Our target is a DUF493 domain-containing protein from Gammaproteobacteria.

Target sequence: MSNDTLLEFPCEFPIKMMGKDTDEFHATARALVEKHTGPLDDTRIQTAQSRNGRFVSITVTVEAVSQQQLDAIYTDVSAHEAVLMAL

Starting nanobody, numbered sequentially like the target: QVQLVESGGGSVQPGESLRLSCQASGRDYWPVTMAWYRQAPGKQRELVARITGYYKPSYGDSAWGRFTISRDNTRNTVYLQMTSLNVEDTAVYYCNGRAKDIDDLEKEYEYWGRGTQVTVSS

The two are predicted to dock like this:
């Protein structure tokens, strides 16, 4: 599995999450990533509402240090009920 | 709207390797699932590999153990690494994407690339 990665670490990696546009989701999305990276500067977080405003995408750009780190983040993100989609 | 552009196809001898790339471009989409399909002459298009989300690959019977799908979200690109190619792998390979509307998560779109030819011959 590890020989299949095309990423070279460390790298800047955008983790995209979508959910309902609530304060809780904003905090959750950030916390899920920070669990594995430590505190992130606010400039690493970008948000965009859907056209009709029901949903928000939150992109957290991390300096990823390994495939294991990314896999751990996506495991937690994918399992959380507030995250409707992740990429 | 999403555009998918494949590259990396070509002619190789049996036993050799190729890496196909599919670059996605466009806005207002969530490309939840990306896949590679192939169509050999006289055959129906068949699934080769699929990747849902960041890291959940699955493979069709023809790819088992020889091909690897991976995804690089920083470049909006999905790859198919093919090894141990044989003549039965000769086909046009198509990139496929299934994406959700960012404003209506129940609405799904399917997109296809134009295909890239892979030819395996001695």
């Amino acid at each position: 599995m590890s020989n299949d990665t095309l990423l070279e670490f460390p790298c800047e990696f955008p983790i995209k999450m979508m959910g309902k546009d609530t304060d809780e989701f904003h905090a959750t999305a950030r916390a899920l990533v920070e669990k594995h990276t430590g505190p992130l500067d606010d400039t690493r977080i970008q948000t965009a509402q859907s056209r009709n405003g029901r949903f928000v995408s939150i992109t957290v750009t991390v300096e990823a240090v390994s495939q294991q780190q990314l896999d751990a983040i996506y495991t937690d993100v994918s399992a959380h009920e507030a995250v409707l989609m992740a990429l | 709207q999403v555009q998918l552009v494949e590259s990396g196809g070509g002619s190789v001898q049996p036993g050799e390797s190729l890496r196909l790339s599919c670059q996605a471009s466009g806005r207002d989409y969530w490309p939840v699932t990306m896949a590679w399909y192939r169509q050999a002459p006289g055959k129906q298009r068949e699934l080769v590999a699929r990747i849902t989300g960041y890291y959940k690959p699955s493979y069709g019977d023809s790819a088992w153990g020889r091909f690897t799908i991976s995804r690089d979200n920083t470049r909006n690109t999905v790859y198919l690494q093919m090894t141990s190619l044989n003549v039965e792998d000769t086909a046009v390979y198509y990139c496929n994407g299934r994406a959700k509307d960012i404003d209506d998560l129940e609405k799904e779109y399917e997109y296809w690339g134009r295909g890239t030819q892979v030819t395996v011959s001695s």

Every structure you will hear about is computed, and every verdict on binding is inferred from those structures, never measured.

## Mutant 1: G53Y and Y54R

We begin in the binder's CDR2, where G53 grazes the target's A86 and Y54 rests against its Y74. The double mutant is predicted to bind better and becomes our baseline. The pose shifts. Y53 lies against target P14, K16 and L87 and hydrogen-bonds to the P14 backbone, while binder R54 touches Y74 and L87. The ring plausibly fills space that glycine left empty, though the changes arrive together.

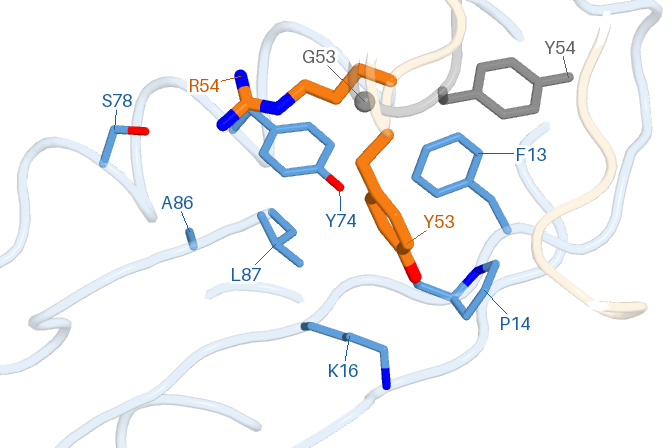
G53Y and Y54R near target P14, K16, Y74 and L87, with old side chains gray, new ones orange and target residues blue. The close-ups each come from a single predicted structure, whose polar contacts are dashed; a bond that most other predictions lack is treated as absent in the text.

## Mutant 2: Y53L, Y55L and D103F

Besides Y53, we change binder Y55, which touches target L7 and F13, and CDR3's D103, which hydrogen-bonds to the target's S50–R54 loop and forms a salt bridge with R51. The computed verdict is strongly detrimental. No reliable pose emerges. Losing so many polar groups probably hurts, but we cannot single out one change.

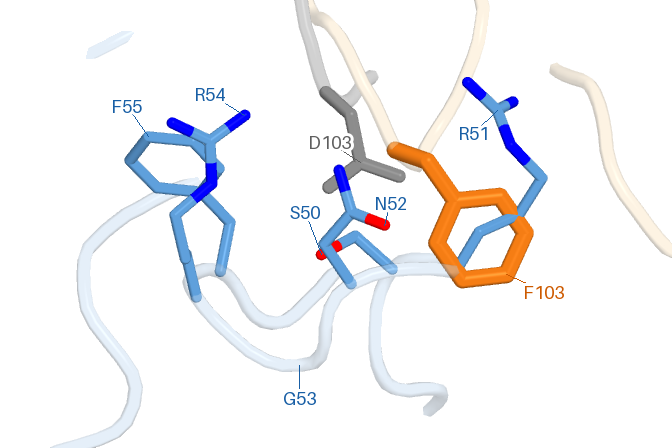
D103F overlaid on the baseline pose, beside target S50 through F55.

## Mutant 3: D28P

In CDR1, D28 only brushes target Q49 and R51. For predicted binding, the result is a loss against the baseline. The model cannot place this binder confidently. Such light contacts hardly explain that; perhaps proline constrains CDR1 awkwardly.

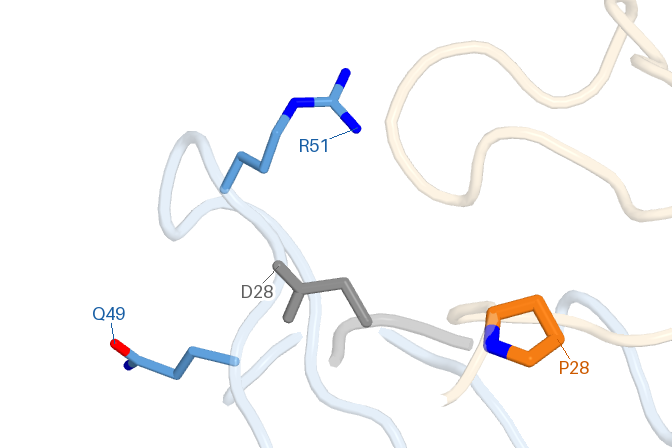
D28P overlaid on the baseline pose, near target Q49 and R51.

## Mutant 4: D103R

Now we change only binder D103, the salt-bridge partner of target R51. The mutant is predicted to bind far worse. There is no dependable pose, and the likely reason is charge: we have put an arginine against a target loop carrying R51 and R54.

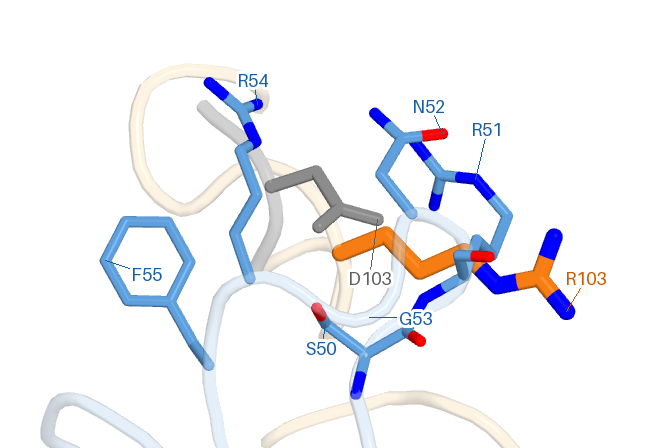
D103R overlaid on the baseline pose, beside target S50 through F55.

## Mutant 5: Y53A and Y55I

Binder Y53 covers target P14, K16 and L87, and Y55 meets L7 and F13. The modelled verdict is strongly detrimental. The complex has no convincing arrangement, suggesting that at least one of these rings supplies something its aliphatic replacement cannot.

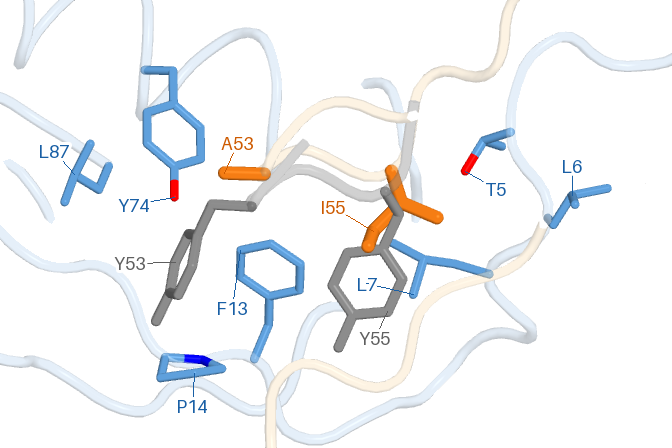
Y53A and Y55I with target L7, F13, P14 and L87.

## Mutant 6: W30D

CDR1's W30 spreads across target K16, M17, M18, M85 and L87 and hydrogen-bonds to S57. In predicted binding, we get parity with the baseline, and W30 stays. The aspartate trades all that contact for a salt bridge with target K16, which may compensate for the lost surface.

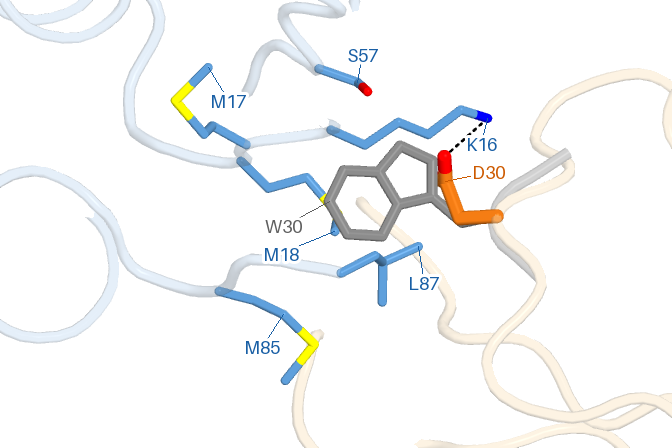
W30D among target K16, M17, M18, S57, M85 and L87.

## Mutant 7: P31F and R54V

Binder P31 skims target K16 and L87, while binder R54 leans on Y74 and L87. This mutant is predicted to bind better, so we keep both changes. F31 itself scarcely reaches L87, and V54 retains Y74. Nearby, binder V32 now meets L87, Y53 moves from P14 to F13, and Y55 forms a backbone hydrogen bond with L6. The benefit may come from this resettling.

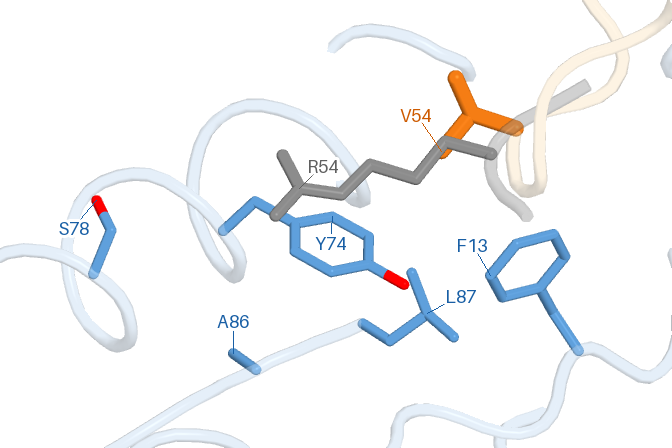
R54V near target F13, Y74 and L87.

## Mutant 8: Y55H

Binder Y55 sits against target L6, L7 and F13, its backbone bonded to that of L6. The computed verdict is beneficial, and H55 joins the baseline. Histidine keeps L7 and the L6 bond, lets go of F13, and adds a backbone hydrogen bond to T5. The smaller ring may let CDR2 lie closer to the target's N-terminal stretch.

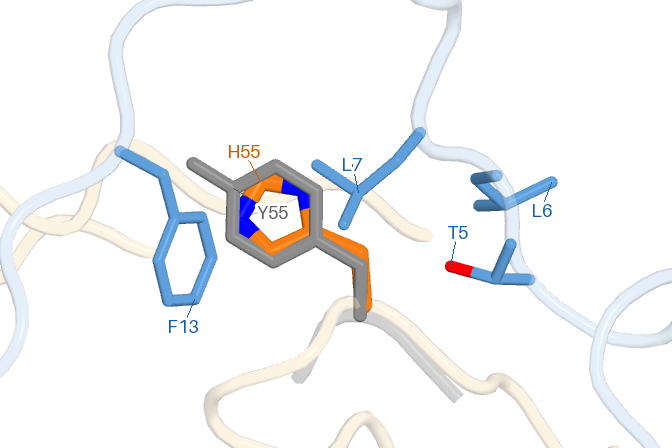
Y55H beside target T5, L6, L7 and F13.

## Mutant 9: F31L

Binder F31 has only a glancing contact with target L87. Predicted binding shows a large loss against the baseline. Leucine makes the same faint contact, so that explains little. Binder R27 and D28 do lose interactions with target S50 and R51, hinting that phenylalanine helps shape CDR1.

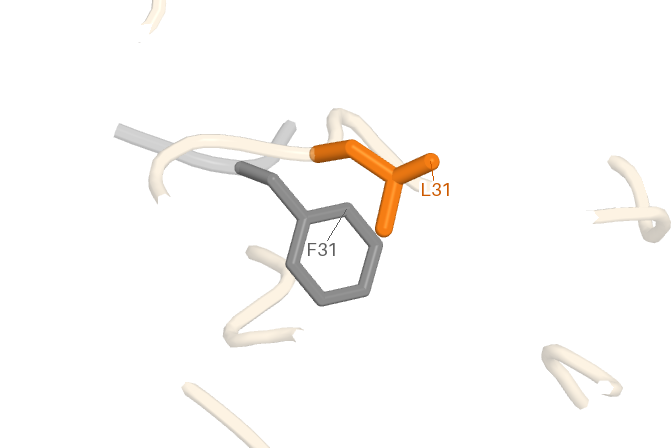
F31L, with no target residue near enough to draw.

## Mutant 10: D103E

Binder D103 hydrogen-bonds along the target's S50–R54 loop and pairs with R51. The mutant is predicted to bind better and becomes the baseline. Glutamate touches S50, R51, N52 and R54, and the salt bridge moves to target R54. The longer side chain seems to fit this loop more fully while preserving the negative charge.

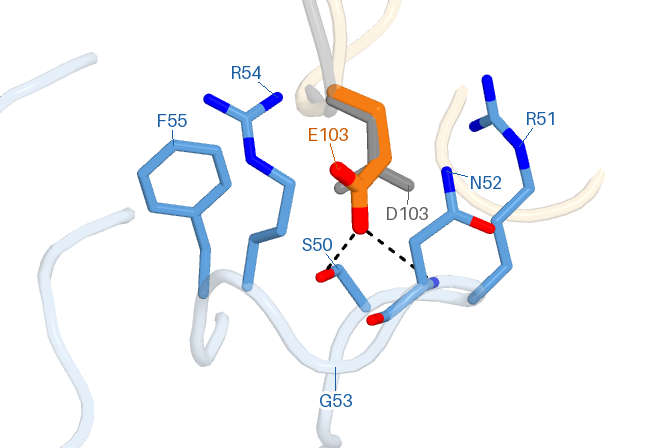
D103E against target S50, R51, N52 and R54.

## Mutant 11: I102M

Next door in CDR3, I102 nestles against target M18, S50 and M85. The modelled verdict is detrimental. Methionine exchanges M85 for S57, and binder E103 loses its packing against target R54. Branched, compact isoleucine probably holds this part of CDR3 in place better.

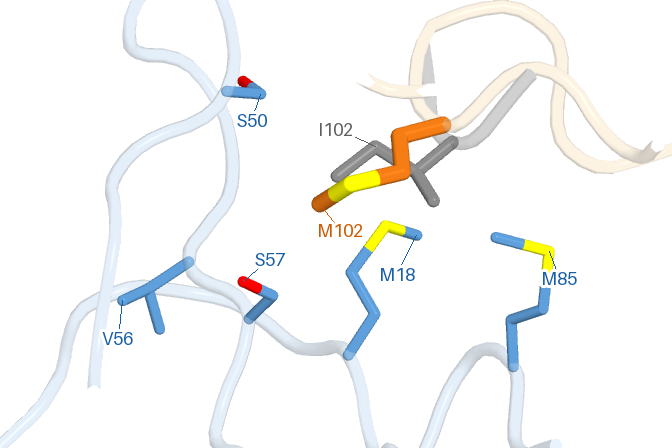
I102M among target M18, S50, S57 and M85.

## Mutant 12: V54R

Binder V54 now engages the target through a backbone hydrogen bond to T5. Predicted binding comes out level with the baseline, so valine stays. Arginine keeps that bond and adds contact with target Y74, apparently too little to matter here.

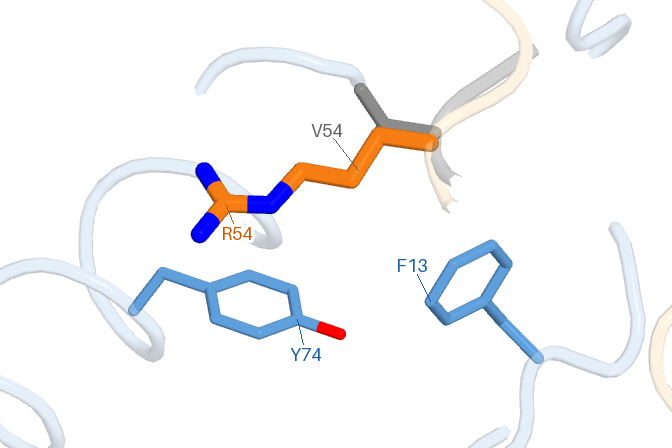
V54R near target F13 and Y74.

## Mutant 13: L105T

CDR3's L105 lies against target M18 and F55. The mutant is predicted to bind about as well, and the baseline stands. Threonine touches M85 instead, suggesting that this position can swap one modest contact for another.

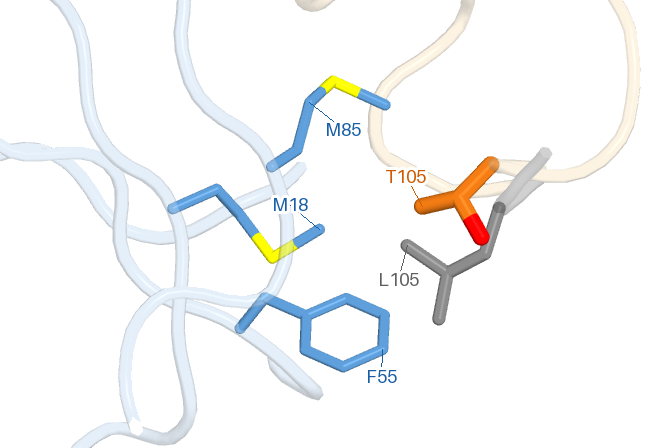
L105T near target M18, F55 and M85.

## Mutant 14: Y53T

Binder Y53 touches target F13, P14 and L87 and hydrogen-bonds to the P14 backbone. The computed verdict is strongly detrimental. No trustworthy pose remains, and this time the change stands alone. Threonine has a hydroxyl too, but presumably lacks the reach and flat surface to span these target strands.

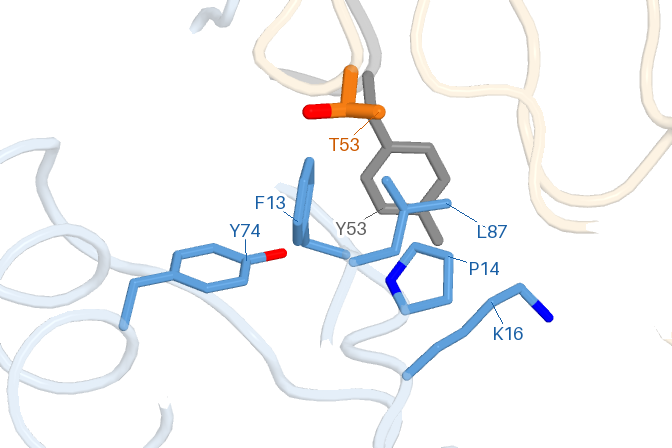
Y53T overlaid on the baseline pose, near target F13, P14 and L87.

## Mutant 15: V54R, P57T and I102M

Binder V54 bonds to target T5, P57 rests on L6, and I102 meets M18, S50 and M85. Together, the changes give a predicted loss in binding. Binder R54 touches Y74 but drops the T5 bond, T57 adds a backbone bond to N3, and M102 again abandons M85. Since I102M was unfavorable alone, it is a likely contributor; the effect of P57T remains unclear.

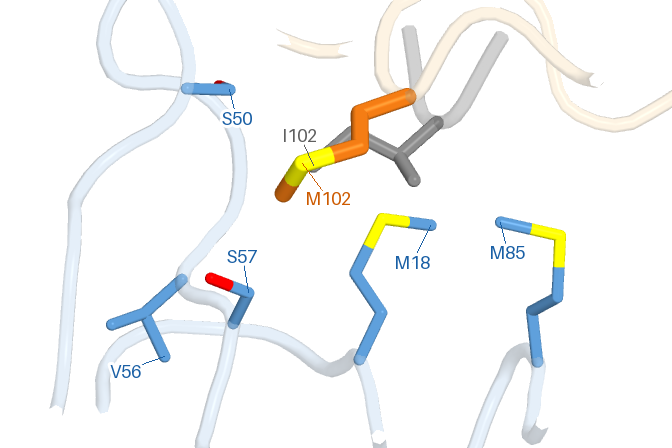
I102M, one of this mutant's changes, near target M18, S50, S57 and M85.

## Mutant 16: V54R, K56Y and L105T

Binder V54 bonds to target T5, K56 touches D4 and T5 and hydrogen-bonds to S2, and L105 meets M18 and F55. This mutant is predicted to bind better, and we carry all three changes forward. Y56 lies along target N3, D4 and T5 and hydrogen-bonds to Q67 in a helix. Binder R54 touches F13 and Y74 and forms a salt bridge with D71, while T105 meets M85. V54R and L105T were each neutral alone, which points toward K56Y, possibly working with the arginine.

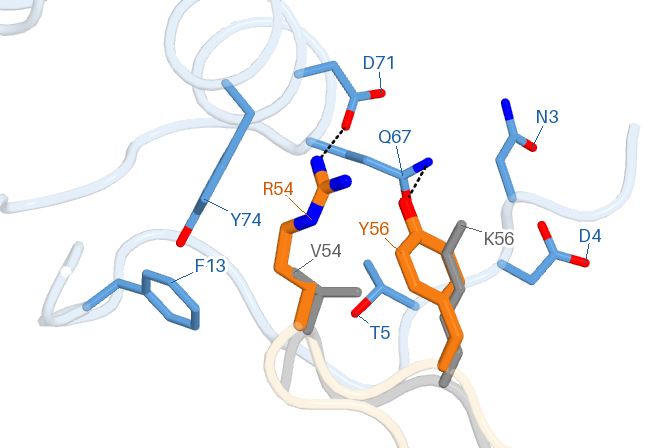
K56Y and V54R near target N3, D4, T5, Q67, D71 and Y74.

## Mutant 17: D101Y and E103N

Binder D101 forms a salt bridge with target R51, and E103 forms one with target R54. The modelled verdict is strongly detrimental. Neither new residue holds a lasting contact, and binder R27 and D28 lose interactions with the same region. Removing both acids probably releases this positive loop, though we cannot divide the blame.

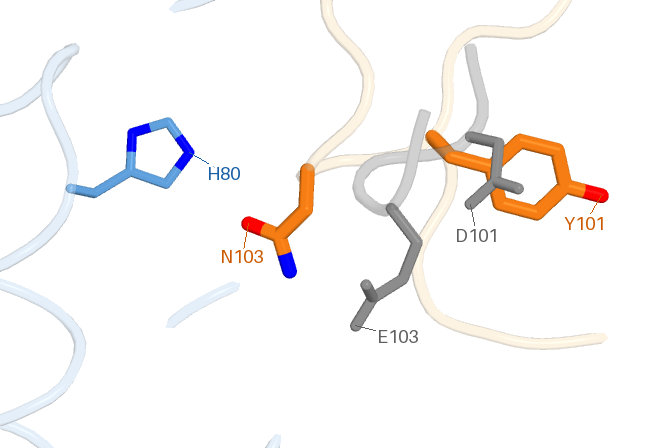
D101Y and E103N, with the baseline overlaid on the new pose and target H80 drawn.

## What this target wants

Our best design is mutant 16, predicted to bind far better than the start, with a confidently modelled interface.

Final sequence: QVQLVESGGGSVQPGESLRLSCQASGRDYWFVTMAWYRQAPGKQRELVARITYRHYPSYGDSAWGRFTISRDNTRNTVYLQMTSLNVEDTAVYYCNGRAKDIEDTEKEYEYWGRGTQVTVSS

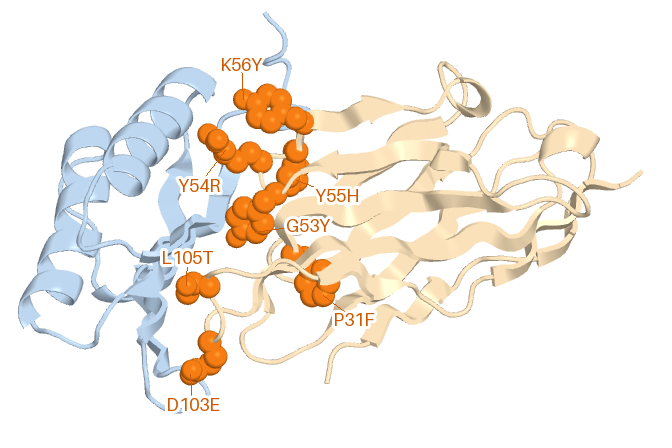
The final complex, with the target pale blue, the binder pale orange and the side chains that differ from the start as orange spheres.

The predictions favor a binder that holds both the target's positive loop and the region around P14. Facing target R51 and R54, they favor acids: glutamate over aspartate at binder position 103, alongside D101, with isoleucine at 102 against target M18 and M85. Across target F13, P14, K16 and L87, they favor tyrosine at binder position 53. Along the target's N-terminal stretch and nearby helix, they favor histidine at 55 and, as a combination, arginine at 54 with tyrosine at 56.

In CDR1, phenylalanine at 31 is preferred to leucine despite hardly touching the target. W30 covers a broad patch, yet aspartate does about as well there, and position 105 accepts leucine or threonine.

The predictions argue against a positive charge at binder position 103, removing the acids at 101 and 103 together, a smaller side chain at 53, methionine at 102 and proline at 28.